Nanobody variants against the pilus assembly protein HicB

The target was the pilus assembly protein HicB from Mycobacteriaceae: MPADSVLRMAENYTYRVQWSSSLNRYTAHCLEINGLLATAPTAQEALALAEKEVDKYLRENEEVFASEPPKALTEHNFSGRFMVRTSRALHAKLMTEATEQRVSFNQWVVQKLADQKPSLDW

The starting nanobody, numbered sequentially along its chain, was: DVQLVESGGGLVQPGGSLRLSCAASGFTISDYFMSWFRQAPGKEREFIGAIVGIGGNTYYAVSEKGRFTISRDNSKNTLYLQMNSLRPEDTAVYYCAANKHEVIFKNGYGYDYWGQGTLVTVSS

A model of the two together, with the target as the first chain:
């Protein structure tokens, strides 16, 4: 049944849940469906509501999504390779630091992005 | 039976202020997430903000924070939008909308009731 595959996409999506002081409630939004924000008194309820409403949204728009639903972030074939454009000064700083730390440039950048420090101290 | 009627739109000079009203009938606005949207010519509908529930907490789109204030008067069953420091790019038809669900779709999907809109023109 083609509709069943669309109806189950919401379970595979990525949700961010956080407290909103302005709403005085927890909020949940789906990263794959732009513009949806569910709210509830608890984080668990906010997440459940977000998932339910995403599922409803996909079902009510089945004709549009049946052949090309929004892909889950985890379904994208991420290669782990991407281009970053930075200032010349930052590029030189990172190269210098990587050399001082005795690691490859790539390893040093990955550690910075992951907020991890190499074992060698300066 | 259920009706939302916006009013207060019109022509205003840049830097000016305008207060929009949305009178509701057929339902009690404090039972709903009440929201303001706008749509400029040739553009997609844009969420401005909402006022929610019995507590009357407000939520604004990041881009509109500080210039626009949403309020309501439950005794008059009326929603308000106070707009200050208006700019030509604020020119749009402004809509109020009501949603029983505790979910906001910024494109307006799934809202139960909509007003007809009121035109705001900021001319210079």

All structures and outcomes described here are predictions from a structural model, unverified by experiment.

The first design carried p.Thr58Ser in CDR2, where the threonine only grazed the target's Ser22 and Leu23. Computationally, it bound comparably to the starting nanobody, which remained the reference, the best design so far and the base for the next substitution. The serine was equally peripheral, suggesting that the lost methyl group mattered little. The binder's Glu102 gained contacts with the target's Arg25 and Thr39, without evident benefit.

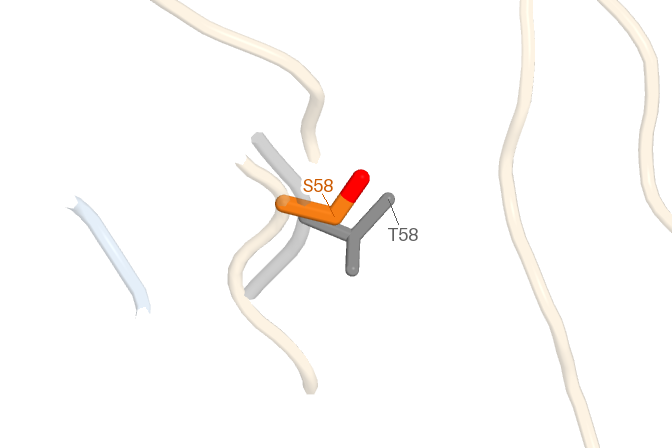
The site of p.Thr58Ser, with the old side chain in gray and the new in orange; target residues, blue in other close-ups, are too distant to be drawn. The close-ups each come from a single predicted structure, whose polar contacts are dashed; the description keeps to bonds found in a majority of the models.

Next door, p.Asn57Ser shortened an asparagine that hydrogen-bonded to the backbone of the target's Ser22 and rested against its Leu23. Binding dropped, per the model. The variant could not be placed reliably, so its contacts were unknown, but serine may have been too short to reach this target loop as the amide had.

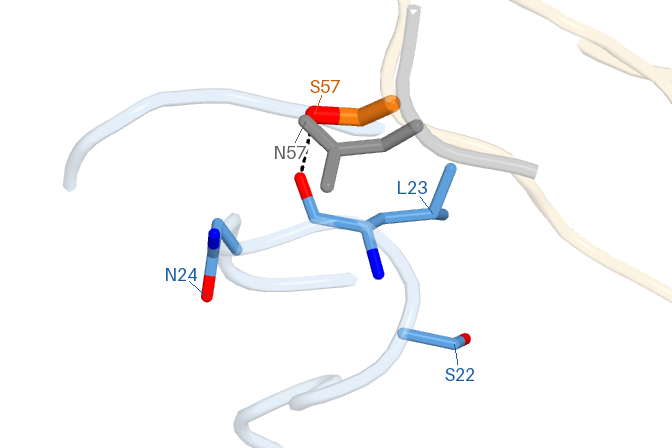
The substitution p.Asn57Ser beside the target's Ser22, Leu23 and Asn24.

In CDR3, p.Glu102Met/p.Phe105Gln changed two interface residues. Glu102 had formed a salt bridge with the target's Arg25 and a backbone hydrogen bond with its Thr39, while Phe105 had lain against the target's Leu36 and Tyr57. Under this pair, the interface was predicted to become much weaker, and no dependable pose emerged. Losing the charge pair and putting an amide on a hydrophobic patch were both plausible causes that could not be separated.

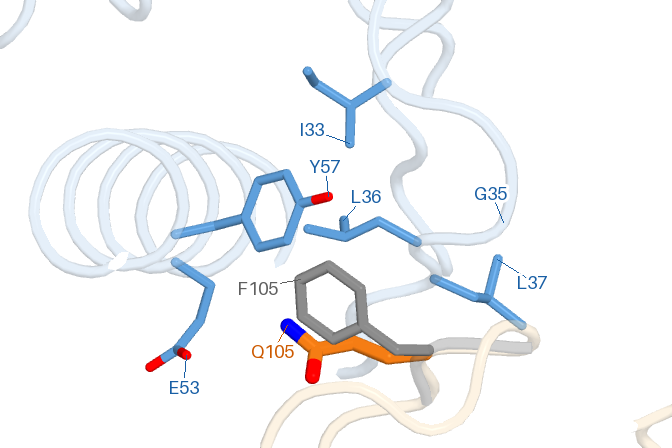
The substitution p.Phe105Gln, laid onto the earlier design's pose, near the target's Ile33, Leu36, Glu53 and Tyr57.

The substitution p.Phe105Ile exchanged that same ring, which touched the target's Leu36 and Tyr57, for a branched aliphatic side chain. Predicted affinity held, and the reference kept its phenylalanine. Ile105 still met Leu36 but no longer Tyr57, and the binder's Ile104 picked up the target's Leu23. The contact between position 105 and Tyr57 thus appeared dispensable.

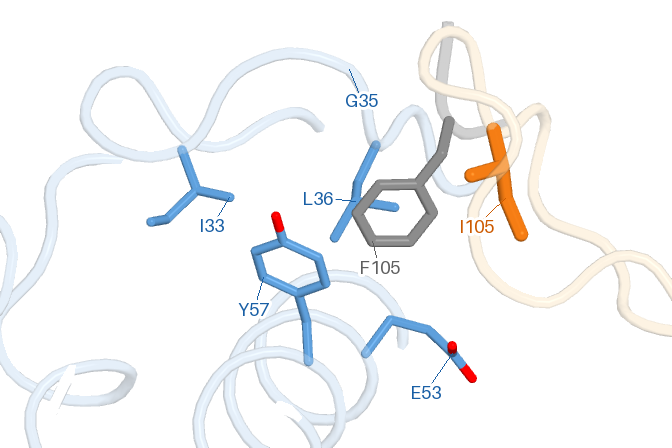
The substitution p.Phe105Ile among the target's Ile33, Gly35, Leu36, Glu53 and Tyr57.

The design p.Glu102Gly/p.Tyr109Arg removed the salt-bridge partner of the target's Arg25, along with a CDR3 tyrosine that leaned on the target's helical Tyr57 and Glu60 and hydrogen-bonded to the latter. In the calculations it bound less favorably than the reference. Its placement was uncertain, leaving no evidence that arginine paired with Glu60. Glycine may have loosened the loop as well as removing a charge, though the missing ring could equally have been responsible.

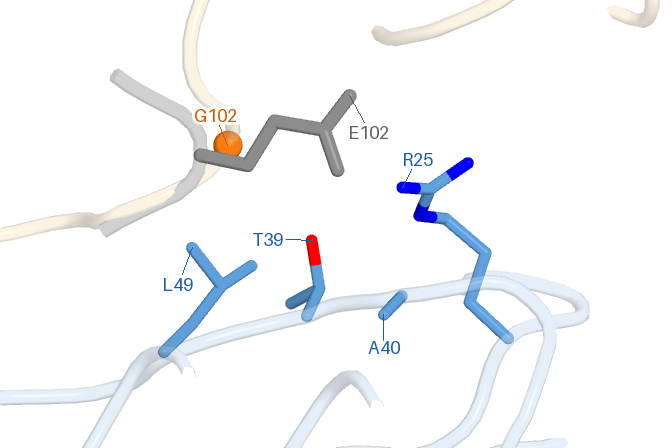
The substitution p.Glu102Gly near the target's Arg25, Thr39, Ala40 and Leu49.

With p.Tyr109Asp, only the tyrosine facing the target's Tyr57 and Glu60 was replaced. Modelled binding fell steeply, and the complex had no trustworthy arrangement. Aspartate offered neither the ring's surface nor the reach of its hydroxyl, which probably explained the loss. Repulsion from Glu60 may have added to it.

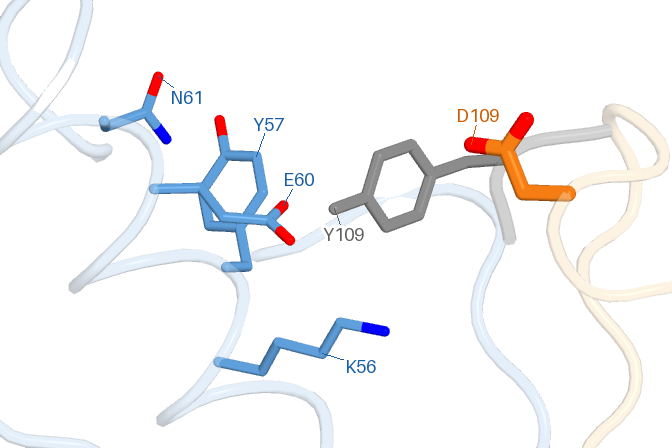
The substitution p.Tyr109Asp opposite the target's Lys56, Tyr57, Glu60 and Asn61.

The substitution p.Val103Phe enlarged a CDR3 valine nestled between the target's strand residues Leu36 and Ala38 and its helix residues Leu49 and Glu53. The computed interface became neither stronger nor weaker, and valine stayed in the reference. The phenylalanine touched Ala38 and Glu53 but neither leucine, so its bulk seemed to be accommodated without improving the fit.

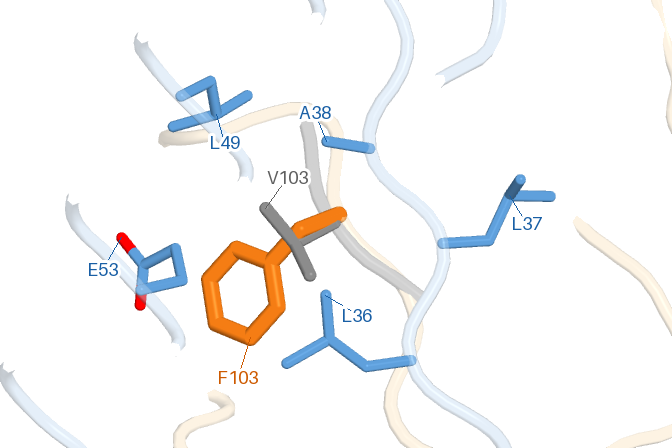
The substitution p.Val103Phe with the target's Leu36, Ala38, Leu49 and Glu53.

The design p.Phe105His put a smaller, polar ring where phenylalanine had met the target's Leu36 and Tyr57. As a result, predicted affinity increased, and this design became the reference. His105 retained only the contact with Leu36 and showed no new hydrogen bond, so the contacts did not explain the gain.

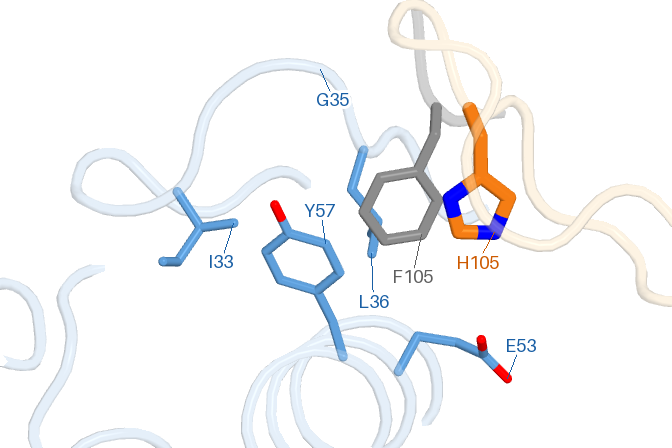
The substitution p.Phe105His near the target's Ile33, Gly35, Leu36, Glu53 and Tyr57.

On that background, p.Val52Met/p.Tyr109Asn altered a CDR2 valine that now only brushed the target's Leu23, together with the tyrosine lying on the target's Tyr57 and Glu60. Computationally, this binder compared very unfavorably with the reference and could not be positioned with confidence. The result with aspartate made the tyrosine's loss the likelier cause, although methionine at position 52 was never examined alone.

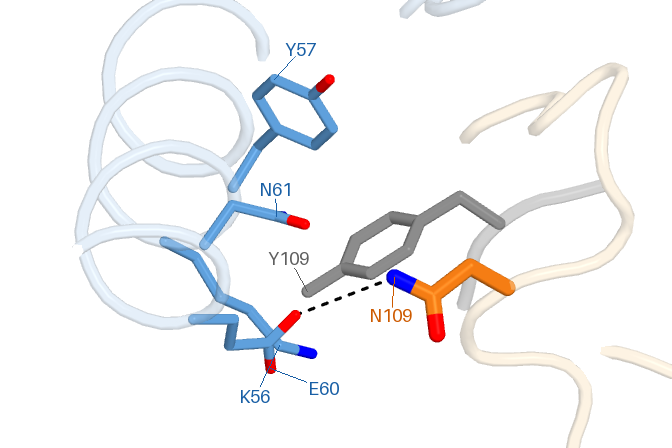
The substitution p.Tyr109Asn facing the target's Lys56, Tyr57, Glu60 and Asn61.

The substitution p.His101Arg replaced a CDR3 histidine that scarcely reached the target's Glu53 and Lys56. Binding rose, per the model, and Arg101 joined His105 in the reference. The arginine lay against Glu53 and formed a salt bridge with it. Its length and positive charge seemed to suit this acidic spot on the helix well enough to outweigh the nearby like charge of Lys56.

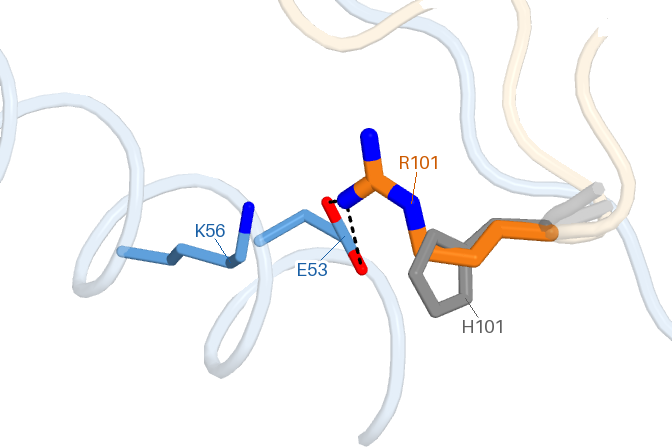
The substitution p.His101Arg beside the target's Glu53 and Lys56.

In p.Glu102Tyr/p.Asn107Glu, the glutamate bonded to the target's Arg25 and Thr39 became aromatic, and a CDR3 asparagine at the edge of the target's Tyr57 became acidic. The interface was predicted to become far weaker. Without a reliable pose the cause stayed open, but loss of the Arg25 salt bridge was again a candidate, and an acid elsewhere in the loop apparently did not make up for it.

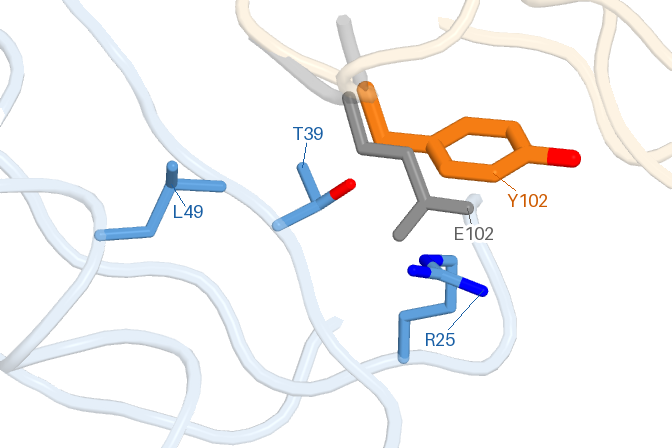
The substitution p.Glu102Tyr near the target's Arg25, Thr39 and Leu49.

The design p.Ile54Asp introduced a charge at a CDR2 position that had no consistent contact with the target. Expected affinity held, and the substitution was not carried forward. The aspartate also stayed clear of the target, which was probably why so large a chemical change mattered so little.

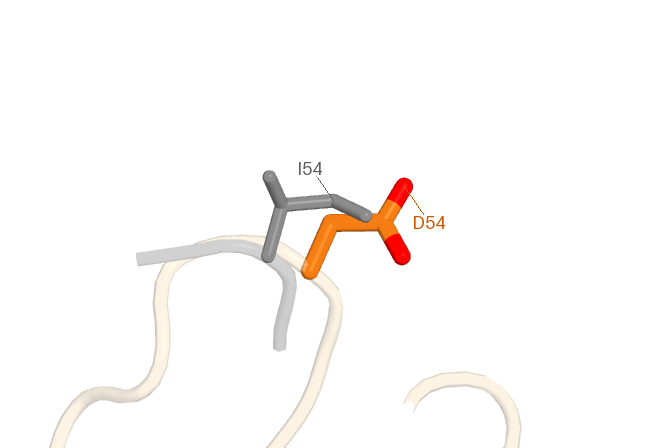
The site of p.Ile54Asp, with no target residue near enough to be drawn.

The pair p.His105Trp/p.Asn107Phe enlarged two CDR3 residues, the histidine resting on the target's Leu36 and the asparagine skimming its Tyr57. In the model this binder bound more favorably than the reference and replaced it. Trp105 spread across the target's Ile33, Gly35, Leu36, Glu53 and Tyr57 and hydrogen-bonded to Glu53. Phe107 settled against the target's Asn34, and the binder's Phe33 came into contact with the target's Thr39. The indole, a broad ring with a hydrogen-bond donor, looked well matched to a hydrophobic patch bordered by an acid, but neither substitution was isolated, so the credit belonged to the pair.

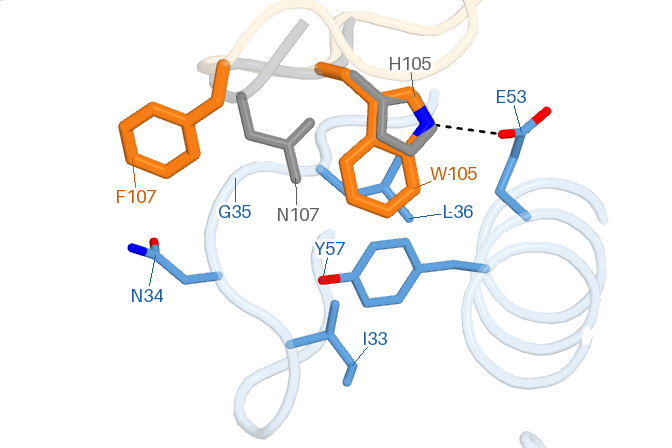
The substitutions p.His105Trp/p.Asn107Phe among the target's Ile33, Asn34, Gly35, Leu36, Glu53 and Tyr57.

Back in CDR2, p.Tyr59Ile replaced a ring that covered the target's Leu23 and Leu37. Modelled binding held steady, and the reference was unchanged. Ile59 kept Leu23 and traded Leu37 for the target's terminal Trp122, which also touched the binder's Phe47 and Ile104 and hydrogen-bonded through its backbone to the binder's Lys106. Meanwhile the binder's Phe33 and Trp105 lost their packing against the target's Thr39 and Glu53, respectively. These gains and losses may have cancelled.

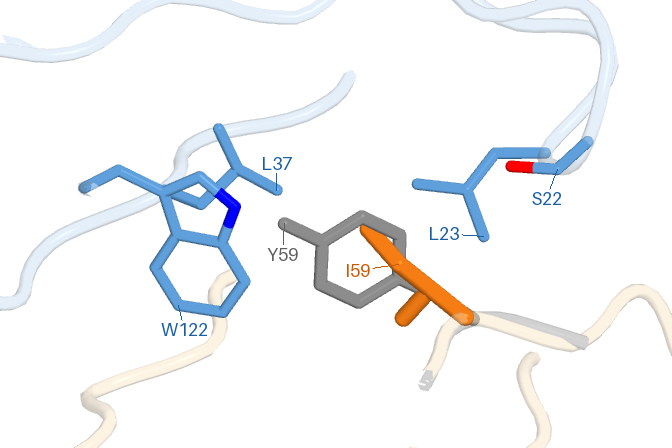
The substitution p.Tyr59Ile with the target's Ser22, Leu23, Leu37 and Trp122.

The substitution p.Tyr109Ser kept a hydroxyl but removed the ring of a tyrosine that, in this reference, lay on the target's Tyr57 and hydrogen-bonded to its Glu60 and Asn61. The predicted interface became much weaker. Serine hardly reached Tyr57 and made neither hydrogen bond, and a new contact between the binder's Ile104 and the target's Leu23 did not compensate. Because neutral serine, like aspartate, was very costly on its own, the tyrosine's size and reach seemed to be what mattered.

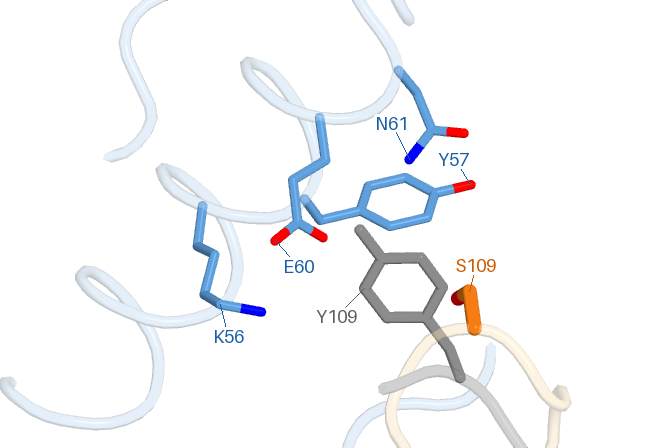
The substitution p.Tyr109Ser opposite the target's Lys56, Tyr57, Glu60 and Asn61.

The design p.Glu102Lys/p.Ile104Leu reversed the charge of the residue bonded to the target's Arg25 and Thr39, and reshaped a CDR3 isoleucine that held the target's Leu37 through packing and a backbone hydrogen bond. Predicted affinity decreased sharply. Leu104 preserved both interactions, whereas Lys102 kept only the backbone-to-backbone bond with Thr39. The binder's Phe33 and Trp105 also lost their packing against the target's Thr39 and Glu53. Replacing a salt bridge with a like charge near Arg25 was the more plausible cause, though a cost from leucine could not be excluded.

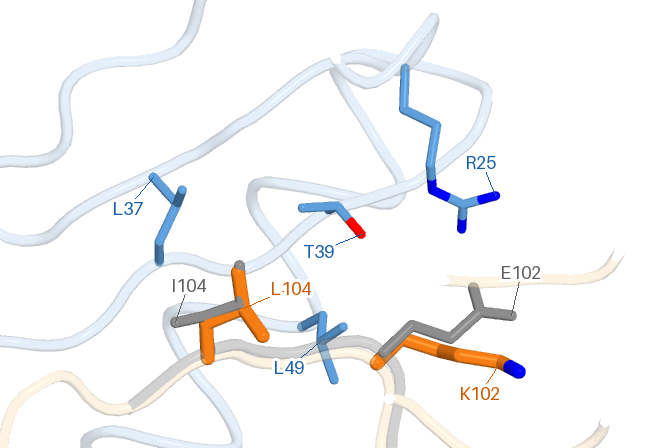
The substitutions p.Glu102Lys/p.Ile104Leu near the target's Arg25, Leu37, Thr39 and Leu49.

In CDR1, p.Phe33Tyr added a hydroxyl to the ring touching the target's Thr39. Computationally, this binder bound comparably to the reference and did not replace it. Tyr33 kept the contact and added hydrogen bonds to the target's Arg25 and Thr39. Those bonds may only have repaid the cost of taking the polar groups out of water.

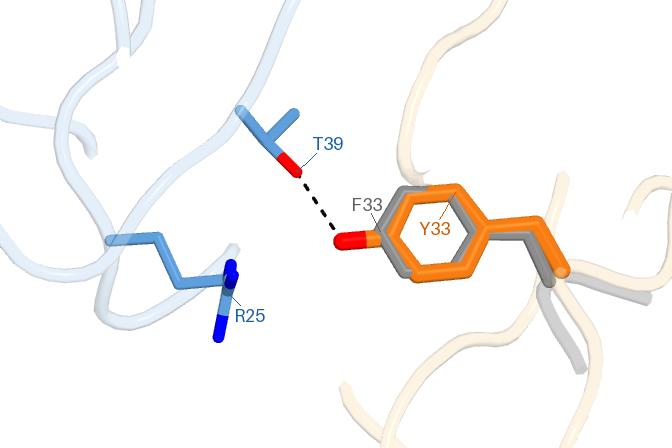
The substitution p.Phe33Tyr beside the target's Arg25 and Thr39.

The best design overall carried p.His101Arg/p.Phe105Trp/p.Asn107Phe and was predicted to bind far better than the starting nanobody, with a confidently modelled interface. Its sequence was: DVQLVESGGGLVQPGGSLRLSCAASGFTISDYFMSWFRQAPGKEREFIGAIVGIGGNTYYAVSEKGRFTISRDNSKNTLYLQMNSLRPEDTAVYYCAANKREVIWKFGYGYDYWGQGTLVTVSS

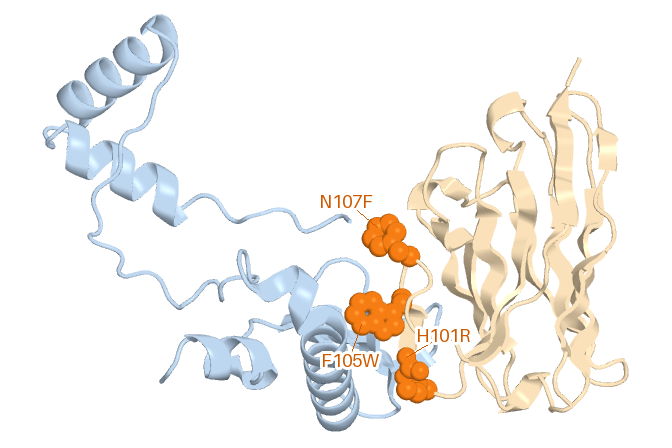
The whole final complex, with the target in pale blue, the binder in pale orange and the side chains that differ from the start as orange spheres.

The predictions favored a binder whose CDR3 ran along the target's strand and adjoining loop, with backbone hydrogen bonds from Glu102, Ile104 and Lys106 to the target's Thr39, Leu37 and Gly35, respectively. They favored a long, positive side chain at binder position 101 for the target's Glu53, and apparently an acid at 102 for its Arg25. Every design lacking Glu102 fared worse, although each carried a second substitution. Valine sufficed at 103, between the target's strand and helix. Position 105 accepted several side chains that touched the target's Leu36, with the best result coming from tryptophan accompanied by phenylalanine at 107. The clearest preference was for tyrosine at 109, reaching the target's Tyr57, Glu60 and Asn61.

Outside CDR3, the predictions favored keeping Asn57 against the target's Ser22 and Leu23, with either tyrosine or isoleucine at binder position 59 covering that leucine. The substitutions tried at binder positions 33, 54 and 58 were tolerated but brought no predicted gain. The changes to avoid, according to the model, were shortening Asn57, giving up the negative charge of Glu102 and, above all, replacing Tyr109 with a small polar or acidic residue.